Biochemist: The target is a DUF6455 domain-containing protein from Rhodobacterales. The site is a mostly helical surface, and the binder is a 91-residue minibinder.

The target sequence is MTHMTLPRPGEACLMHGMAERIGADVERAALQGEISDGERADMVARCAQCTCHDACILWMLEHQGPQEAPPAYCLNTQELLYLRAVQRDLRAE

The starting binder is MSREEIVRAIARLIEKVLEIIEAEAEAEDRETLLRYLEELAEEEGGDGAAIVRKVIEMIRNAPPSESGEELRMLIFDAAFKEAREMLEEAD

How do they meet?

Structural biologist: Every structure and outcome here is a computed view of the interface, with no laboratory measurement behind it. The binder uses helices 1 and 4. They cover one target stretch around P9, A12, C13, L14 and H16, and another around I57, L58, M60 and L61. Charged target residues, including E27, R40 and D54, lie nearby.

Biochemist: We'll compare each trial with the parent sequence, the best binder so far. What does E69W+F76I do?

Structural biologist: It is predicted to destabilize the complex. In helix 4, binder E69 gives up a salt bridge with target R40, and the tryptophan lies against target A12, C13, H16 and E27. The smaller I76 keeps target C13 but loses L14, and binder D77 loses its hydrogen bond to target H16. The new ring's packing apparently cannot cover these losses.

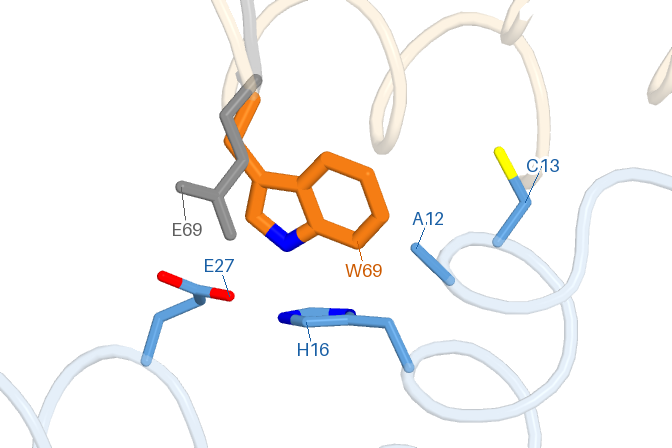
E69W, with the old binder laid onto the new pose, near target A12, C13, H16 and E27; in close-ups the old side chain is gray, the new one orange and the target's residues blue. Throughout, dashed lines are the polar contacts of just the one model drawn; the text follows the consensus of the predictions, so the two can differ.

Biochemist: What about L18Q+R84Y?

Structural biologist: The modelled interaction is about unchanged, so the parent sequence stays. In helix 1, binder L18 rests on target L14, whereas glutamine only grazes that area. Y84 keeps the arginine's contact with target Q64, adds L61, and hydrogen-bonds to target R21 and the M60 backbone. Gains and losses may cancel.

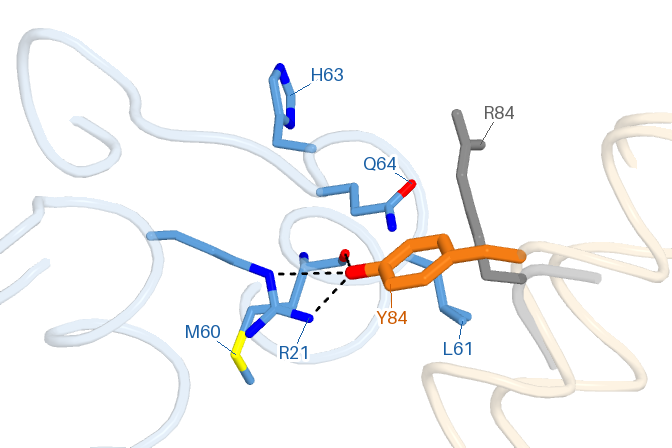
R84Y beside target R21, M60, L61 and Q64.

Biochemist: And F80I+L87M, both in helix 4?

Structural biologist: That pair is predicted to improve binding and is carried forward. Binder F80 spans target I57, M60 and L61, while isoleucine touches only L61. M87 settles against that same leucine, which L87 hardly reaches. Flexible methionine may help enclose this hydrophobic side chain, though the two replacements cannot be credited separately.

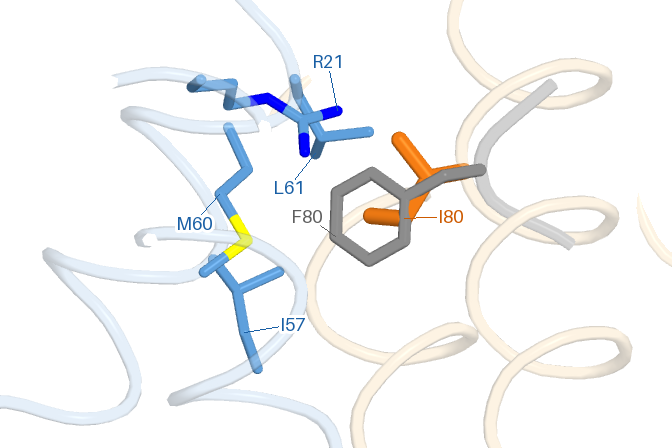
F80I with target I57, M60 and L61.

Biochemist: How does L18I+I21V fare?

Structural biologist: It underperforms in silico. Binder position 18 moves from target G10 and L14 to C13, and the shorter V21 loses the isoleucine's hold on target P9 and C13. Further along helix 1, contacts with target I57 and L58 go too. Both replacements are hydrophobic, so shape and reach are the likelier problem.

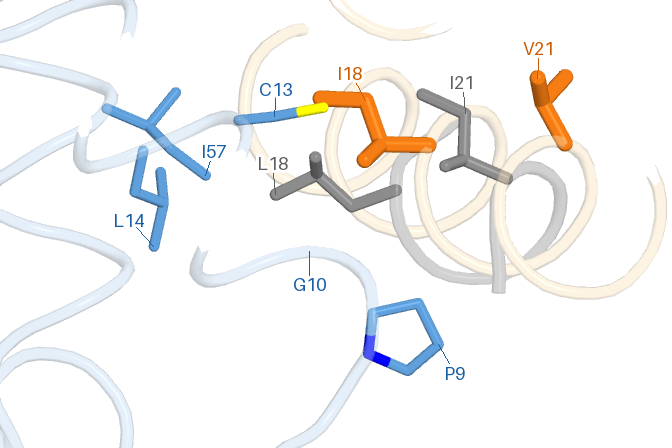
L18I+I21V near target P9, G10, C13 and L14.

Biochemist: What happens with R72I+R84Q+E88I?

Structural biologist: The predicted effect is negative. Binder position 72 touches target P9 either way, and 88 has no stable partner either way. Q84 hydrogen-bonds to the backbone of target M60 as well as L61, but loses Q64. The binder shifts, and its A11, I14 and L18 come away from target L58, I57 and L14, which may outweigh the added hydrogen bonding.

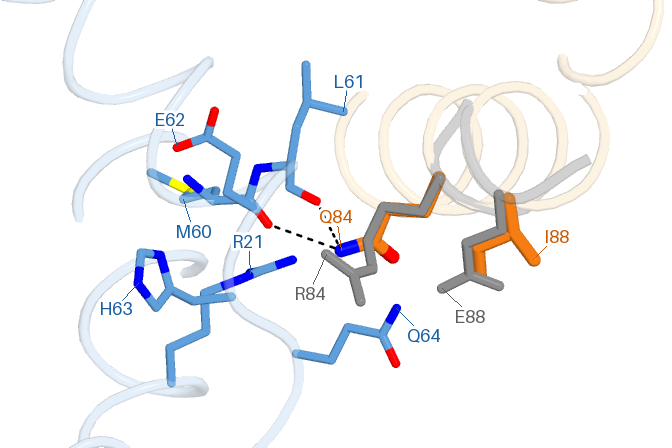
R84Q+E88I, with target M60, L61 and Q64.

Biochemist: What does I14K+E69F give?

Structural biologist: The modelled interaction gets much weaker. Binder K14 still touches target I57, as isoleucine does, and adds a salt bridge with target D54. F69 exchanges the bridge to target R40 for packing on H16 and E27. The pose moves, and binder A11 and L18 lose their hydrophobic partners. A charge at 14 may suit this nonpolar patch poorly, even with an acid in reach.

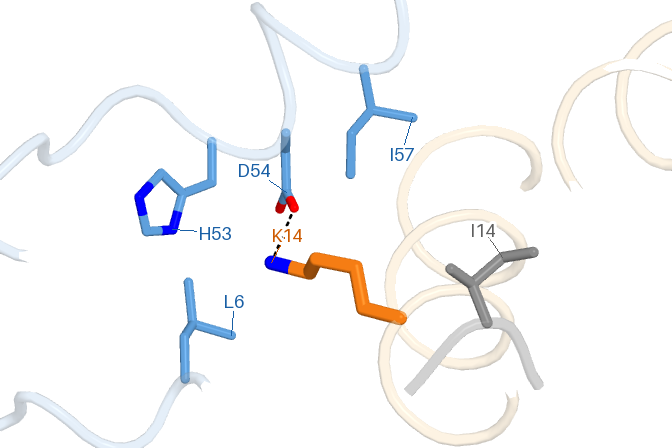
I14K, with the old binder laid onto the new pose, near target D54 and I57.

Biochemist: And A11V by itself?

Structural biologist: It is predicted to stabilize the complex and joins the parent sequence. In helix 1, alanine reaches only target L58, while valine also meets D54 and I57. Its extra methyl groups probably fill spare room against the target helix. As a lone replacement, it earns the credit.

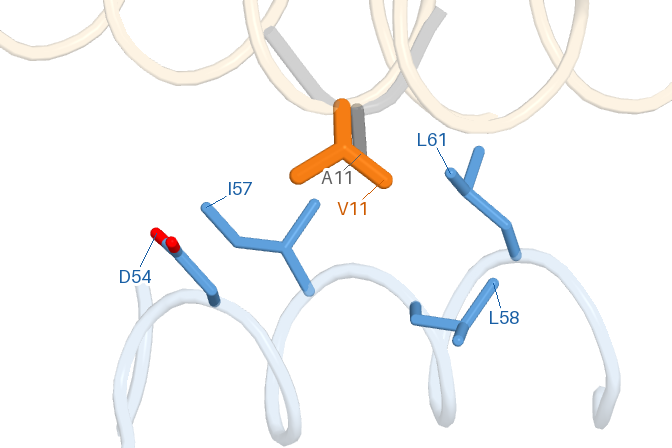
A11V facing target D54, I57 and L58.

Biochemist: What comes of E15A+L18A?

Structural biologist: The predicted effect is neutral, and neither is kept. Alanine at binder position 15 removes a negative charge near target D54, but also most of the contact with I57. A18 keeps target C13 and loses L14. Less repulsion may offset less packing, or neither side chain may contribute much.

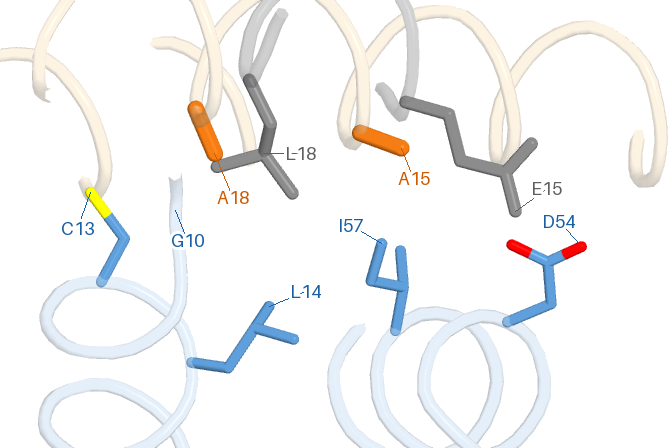
E15A+L18A near target C13, L14, D54 and I57.

Biochemist: What about M73Y+R84A?

Structural biologist: It outperforms the parent sequence in silico and replaces it. Binder M73 lies against target A12, H16 and E27. Tyrosine keeps those, adds C13, and hydrogen-bonds to target E27 and R40. Binder A84 gives up a hydrogen bond to the target L61 backbone but sits against L61 and Q64. The broad ring plausibly suits this surface, although the alanine may also help.

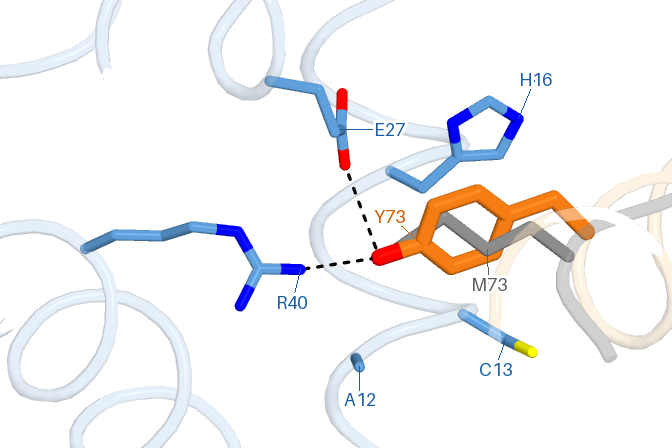
M73Y among target A12, C13, H16, E27 and R40.

Biochemist: How does I56V+E69M+E88R turn out?

Structural biologist: The modelled interaction gets stronger, and all three are carried forward. Binder position 69 trades its salt bridge with target R40 for nonpolar contact with P9 and A12, which suits a flexible methionine. Binder positions 56, in helix 3, and 88 make no lasting target contact before or after. M69 is the visible change, but indirect effects of the others remain possible.

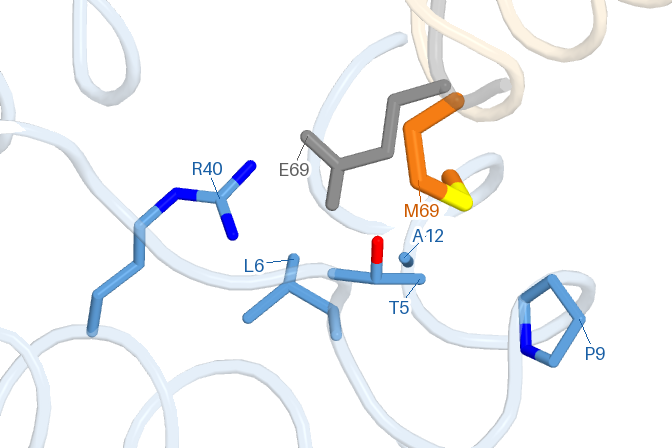
E69M with target P9, A12 and R40.

Biochemist: What does Y73D do?

Structural biologist: It is predicted to impair binding. Aspartate keeps only target H16, losing the packing on A12, C13 and E27 and the hydrogen bonds to E27 and R40. It is probably too short to cover this surface, and its charge may be unwelcome near target E27.

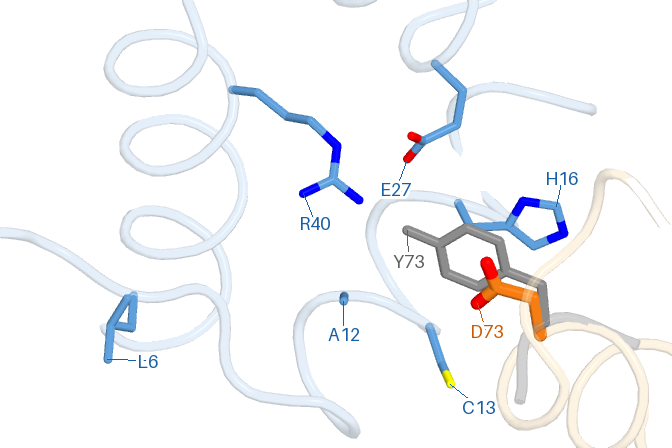
Y73D near target A12, C13, H16, E27 and R40.

Biochemist: And Y73F?

Structural biologist: Predicted binding is about level, so tyrosine stays. Phenylalanine covers the same target residues, A12, C13, H16 and E27, without the hydrogen bonds. Taken with the aspartate result, this suggests that the ring's packing matters more than the hydroxyl.

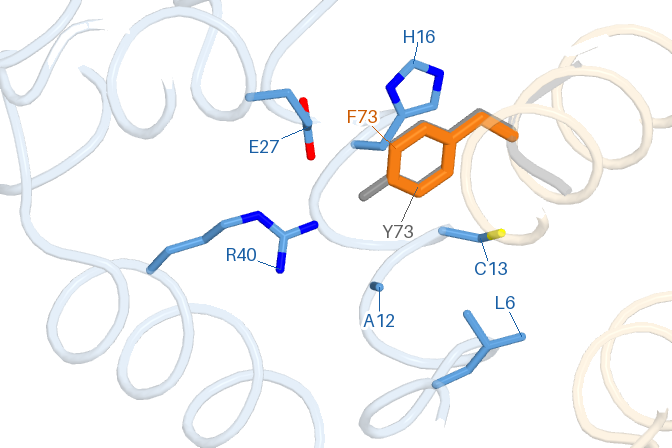
Y73F beside target A12, C13, H16, E27 and R40.

Biochemist: What is the result of E22I+A84E?

Structural biologist: This pair is predicted to destabilize the complex. Isoleucine at binder position 22 removes a like charge near target E11 and keeps G10, but loses P9. Binder E84 touches target L61 and Q64, just as alanine does. Losing the proline contact or placing a charge beside leucine could be costly, but the contacts don't settle it.

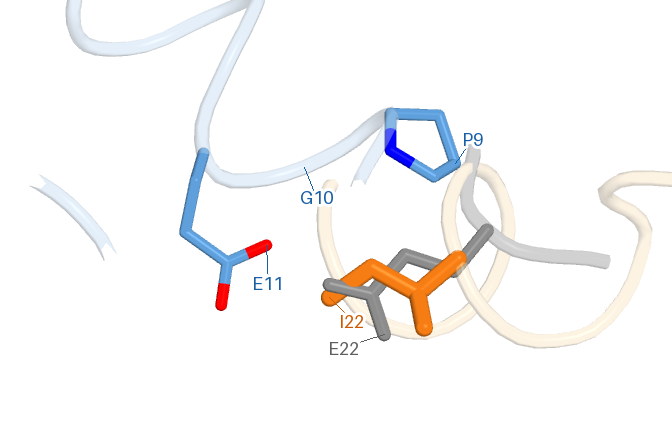
E22I near target P9, G10 and E11.

Biochemist: What about M69W+Y73Q+F76G?

Structural biologist: The predicted effect is strongly negative. Binder W69 finds no stable partner, where methionine has target P9 and A12. Q73 retains only target H16, now with a hydrogen bond. Glycine removes the ring that binder F76 lays on target C13, L14 and M60. Much of helix 4's packing disappears together, and glycine may also loosen the helix.

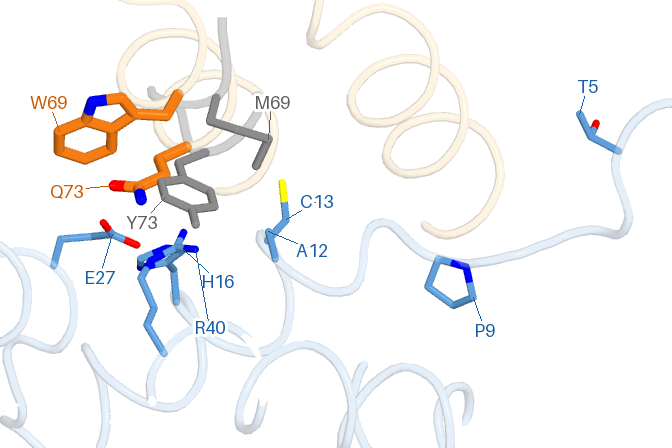
M69W+Y73Q, with target P9, A12, C13, H16 and E27.

Biochemist: And I14R+M87S?

Structural biologist: It is predicted to impair binding severely, and the binder can no longer be placed reliably, so new contacts cannot be read. In the parent sequence, binder I14 and M87 rest on target I57 and L61. Putting charged and polar groups at those hydrophobic contacts is a plausible cause. That fits the lysine trial, though neither isolates position 14.

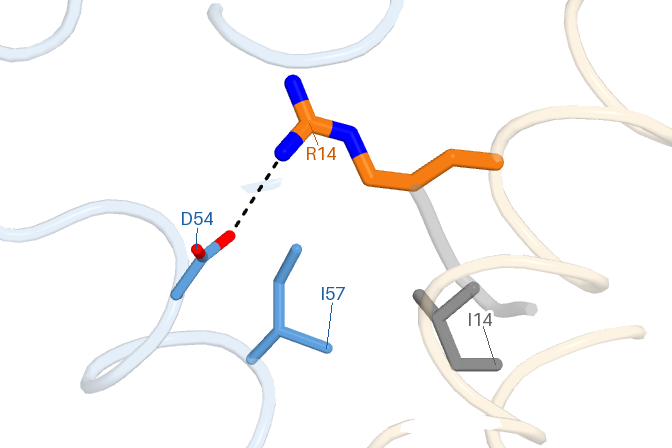
I14R with target D54 and I57.

Biochemist: How does E15A+I21L compare?

Structural biologist: It roughly matches the parent sequence in silico and isn't adopted. Binder A15 again removes the like charge near target D54. L21 only brushes target P9 and C13, where isoleucine packs. Neither trial containing E15A shows a net gain, so that repulsion may be minor.

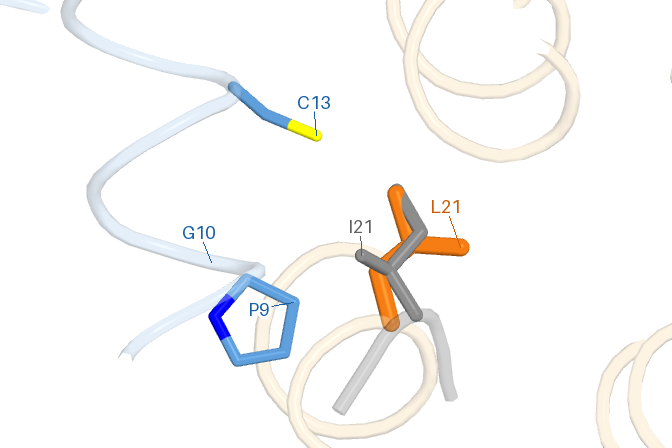
I21L beside target P9 and C13.

Biochemist: What follows from L18F+D77Q?

Structural biologist: The modelled interaction gets far weaker. Binder F18 touches target G10 and L14, as leucine does. Q77 turns a like-charge approach to target E20 into a hydrogen bond, but abandons H16. Binder Y73 also loses target A12 and its hydrogen bond to E27. Losing the H16 contact or accommodating a bulkier residue at 18 may disturb the neighbouring packing.

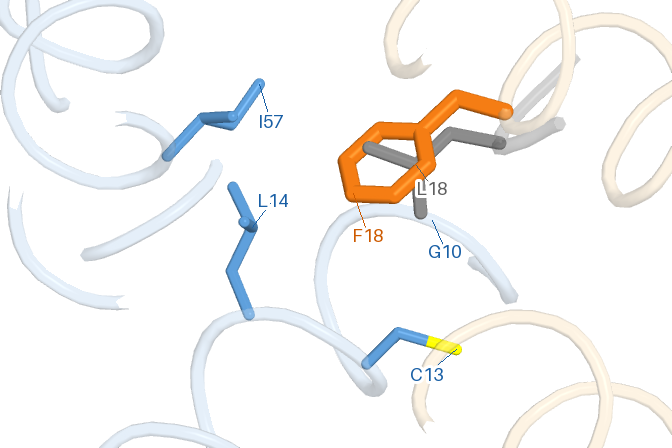
L18F near target G10, C13 and L14.

Biochemist: What does L18E+F76V do?

Structural biologist: It underperforms by a wide margin in silico. Binder E18 keeps target G10 but exchanges L14 for P9, while V76 keeps C13 and loses L14 and M60. The pose shifts, pulling binder V11 off target D54 and L58, and binder I14 off I57. Since glutamine and alanine are tolerated at 18 in other pairs, the new charge or the missing ring at 76 is a likelier cause than losing leucine itself.

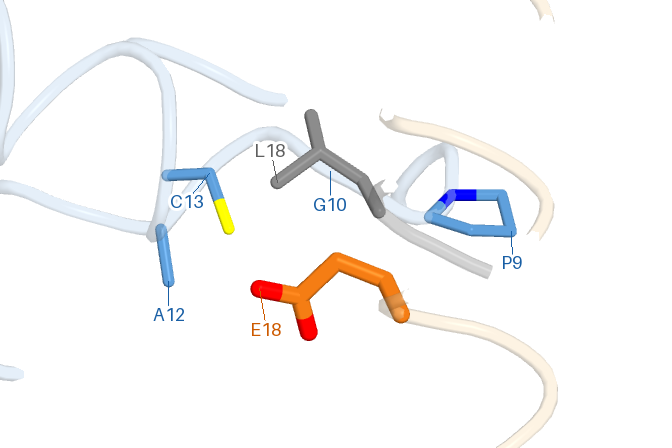
L18E, with the old binder laid onto the new pose, near target P9, G10 and C13.

Biochemist: Which design is best overall?

Structural biologist: The one carrying A11V+I56V+E69M+M73Y+F80I+R84A+L87M+E88R. It is predicted to bind far better than the starting binder, and its interface is modelled with confidence.

Its sequence is MSREEIVRAIVRLIEKVLEIIEAEAEAEDRETLLRYLEELAEEEGGDGAAIVRKVVEMIRNAPPSESGMELRYLIFDAAIKEAAEMMREAD

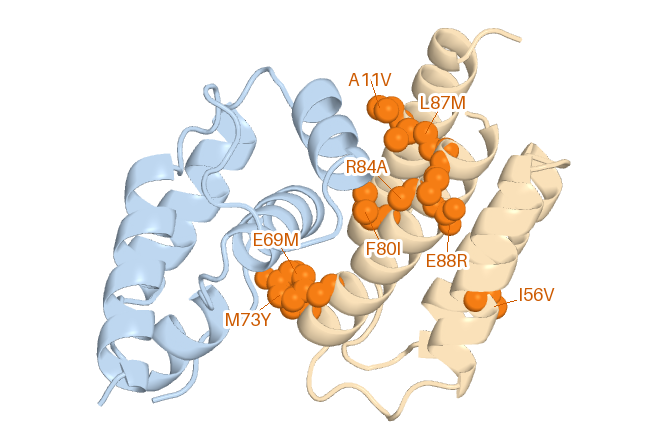
The whole final complex, with the target pale blue, the binder pale orange and the side chains that differ from the start as orange spheres.

Biochemist: So what does this target want from a binder?

Structural biologist: The predictions favor well-fitted hydrophobic packing from both helices. In binder helix 1, that means valine at 11 against target D54, I57 and L58, and isoleucine at 14 on I57, with V7 and I10 alongside. Binder L18 and I21 cover the target stretch from P9 to L14, with some tolerance for change.

In helix 4, they favor an aromatic ring at 73, either tyrosine or phenylalanine, over target A12, C13, H16 and E27. They also support keeping binder F76 on target C13, L14 and M60, and binder D77 on target H16. Methionine at 69 suits target P9 and A12, while binder I80, A84 and M87 gather around target L61.

The predictions disfavor aspartate at 73 and, judging only from combined replacements, positive charge at 14, glutamate or phenylalanine at 18, aromatic rings at 69 and smaller residues at 76. A new salt bridge or hydrogen bond appears to be a poor trade when it costs the surrounding packing.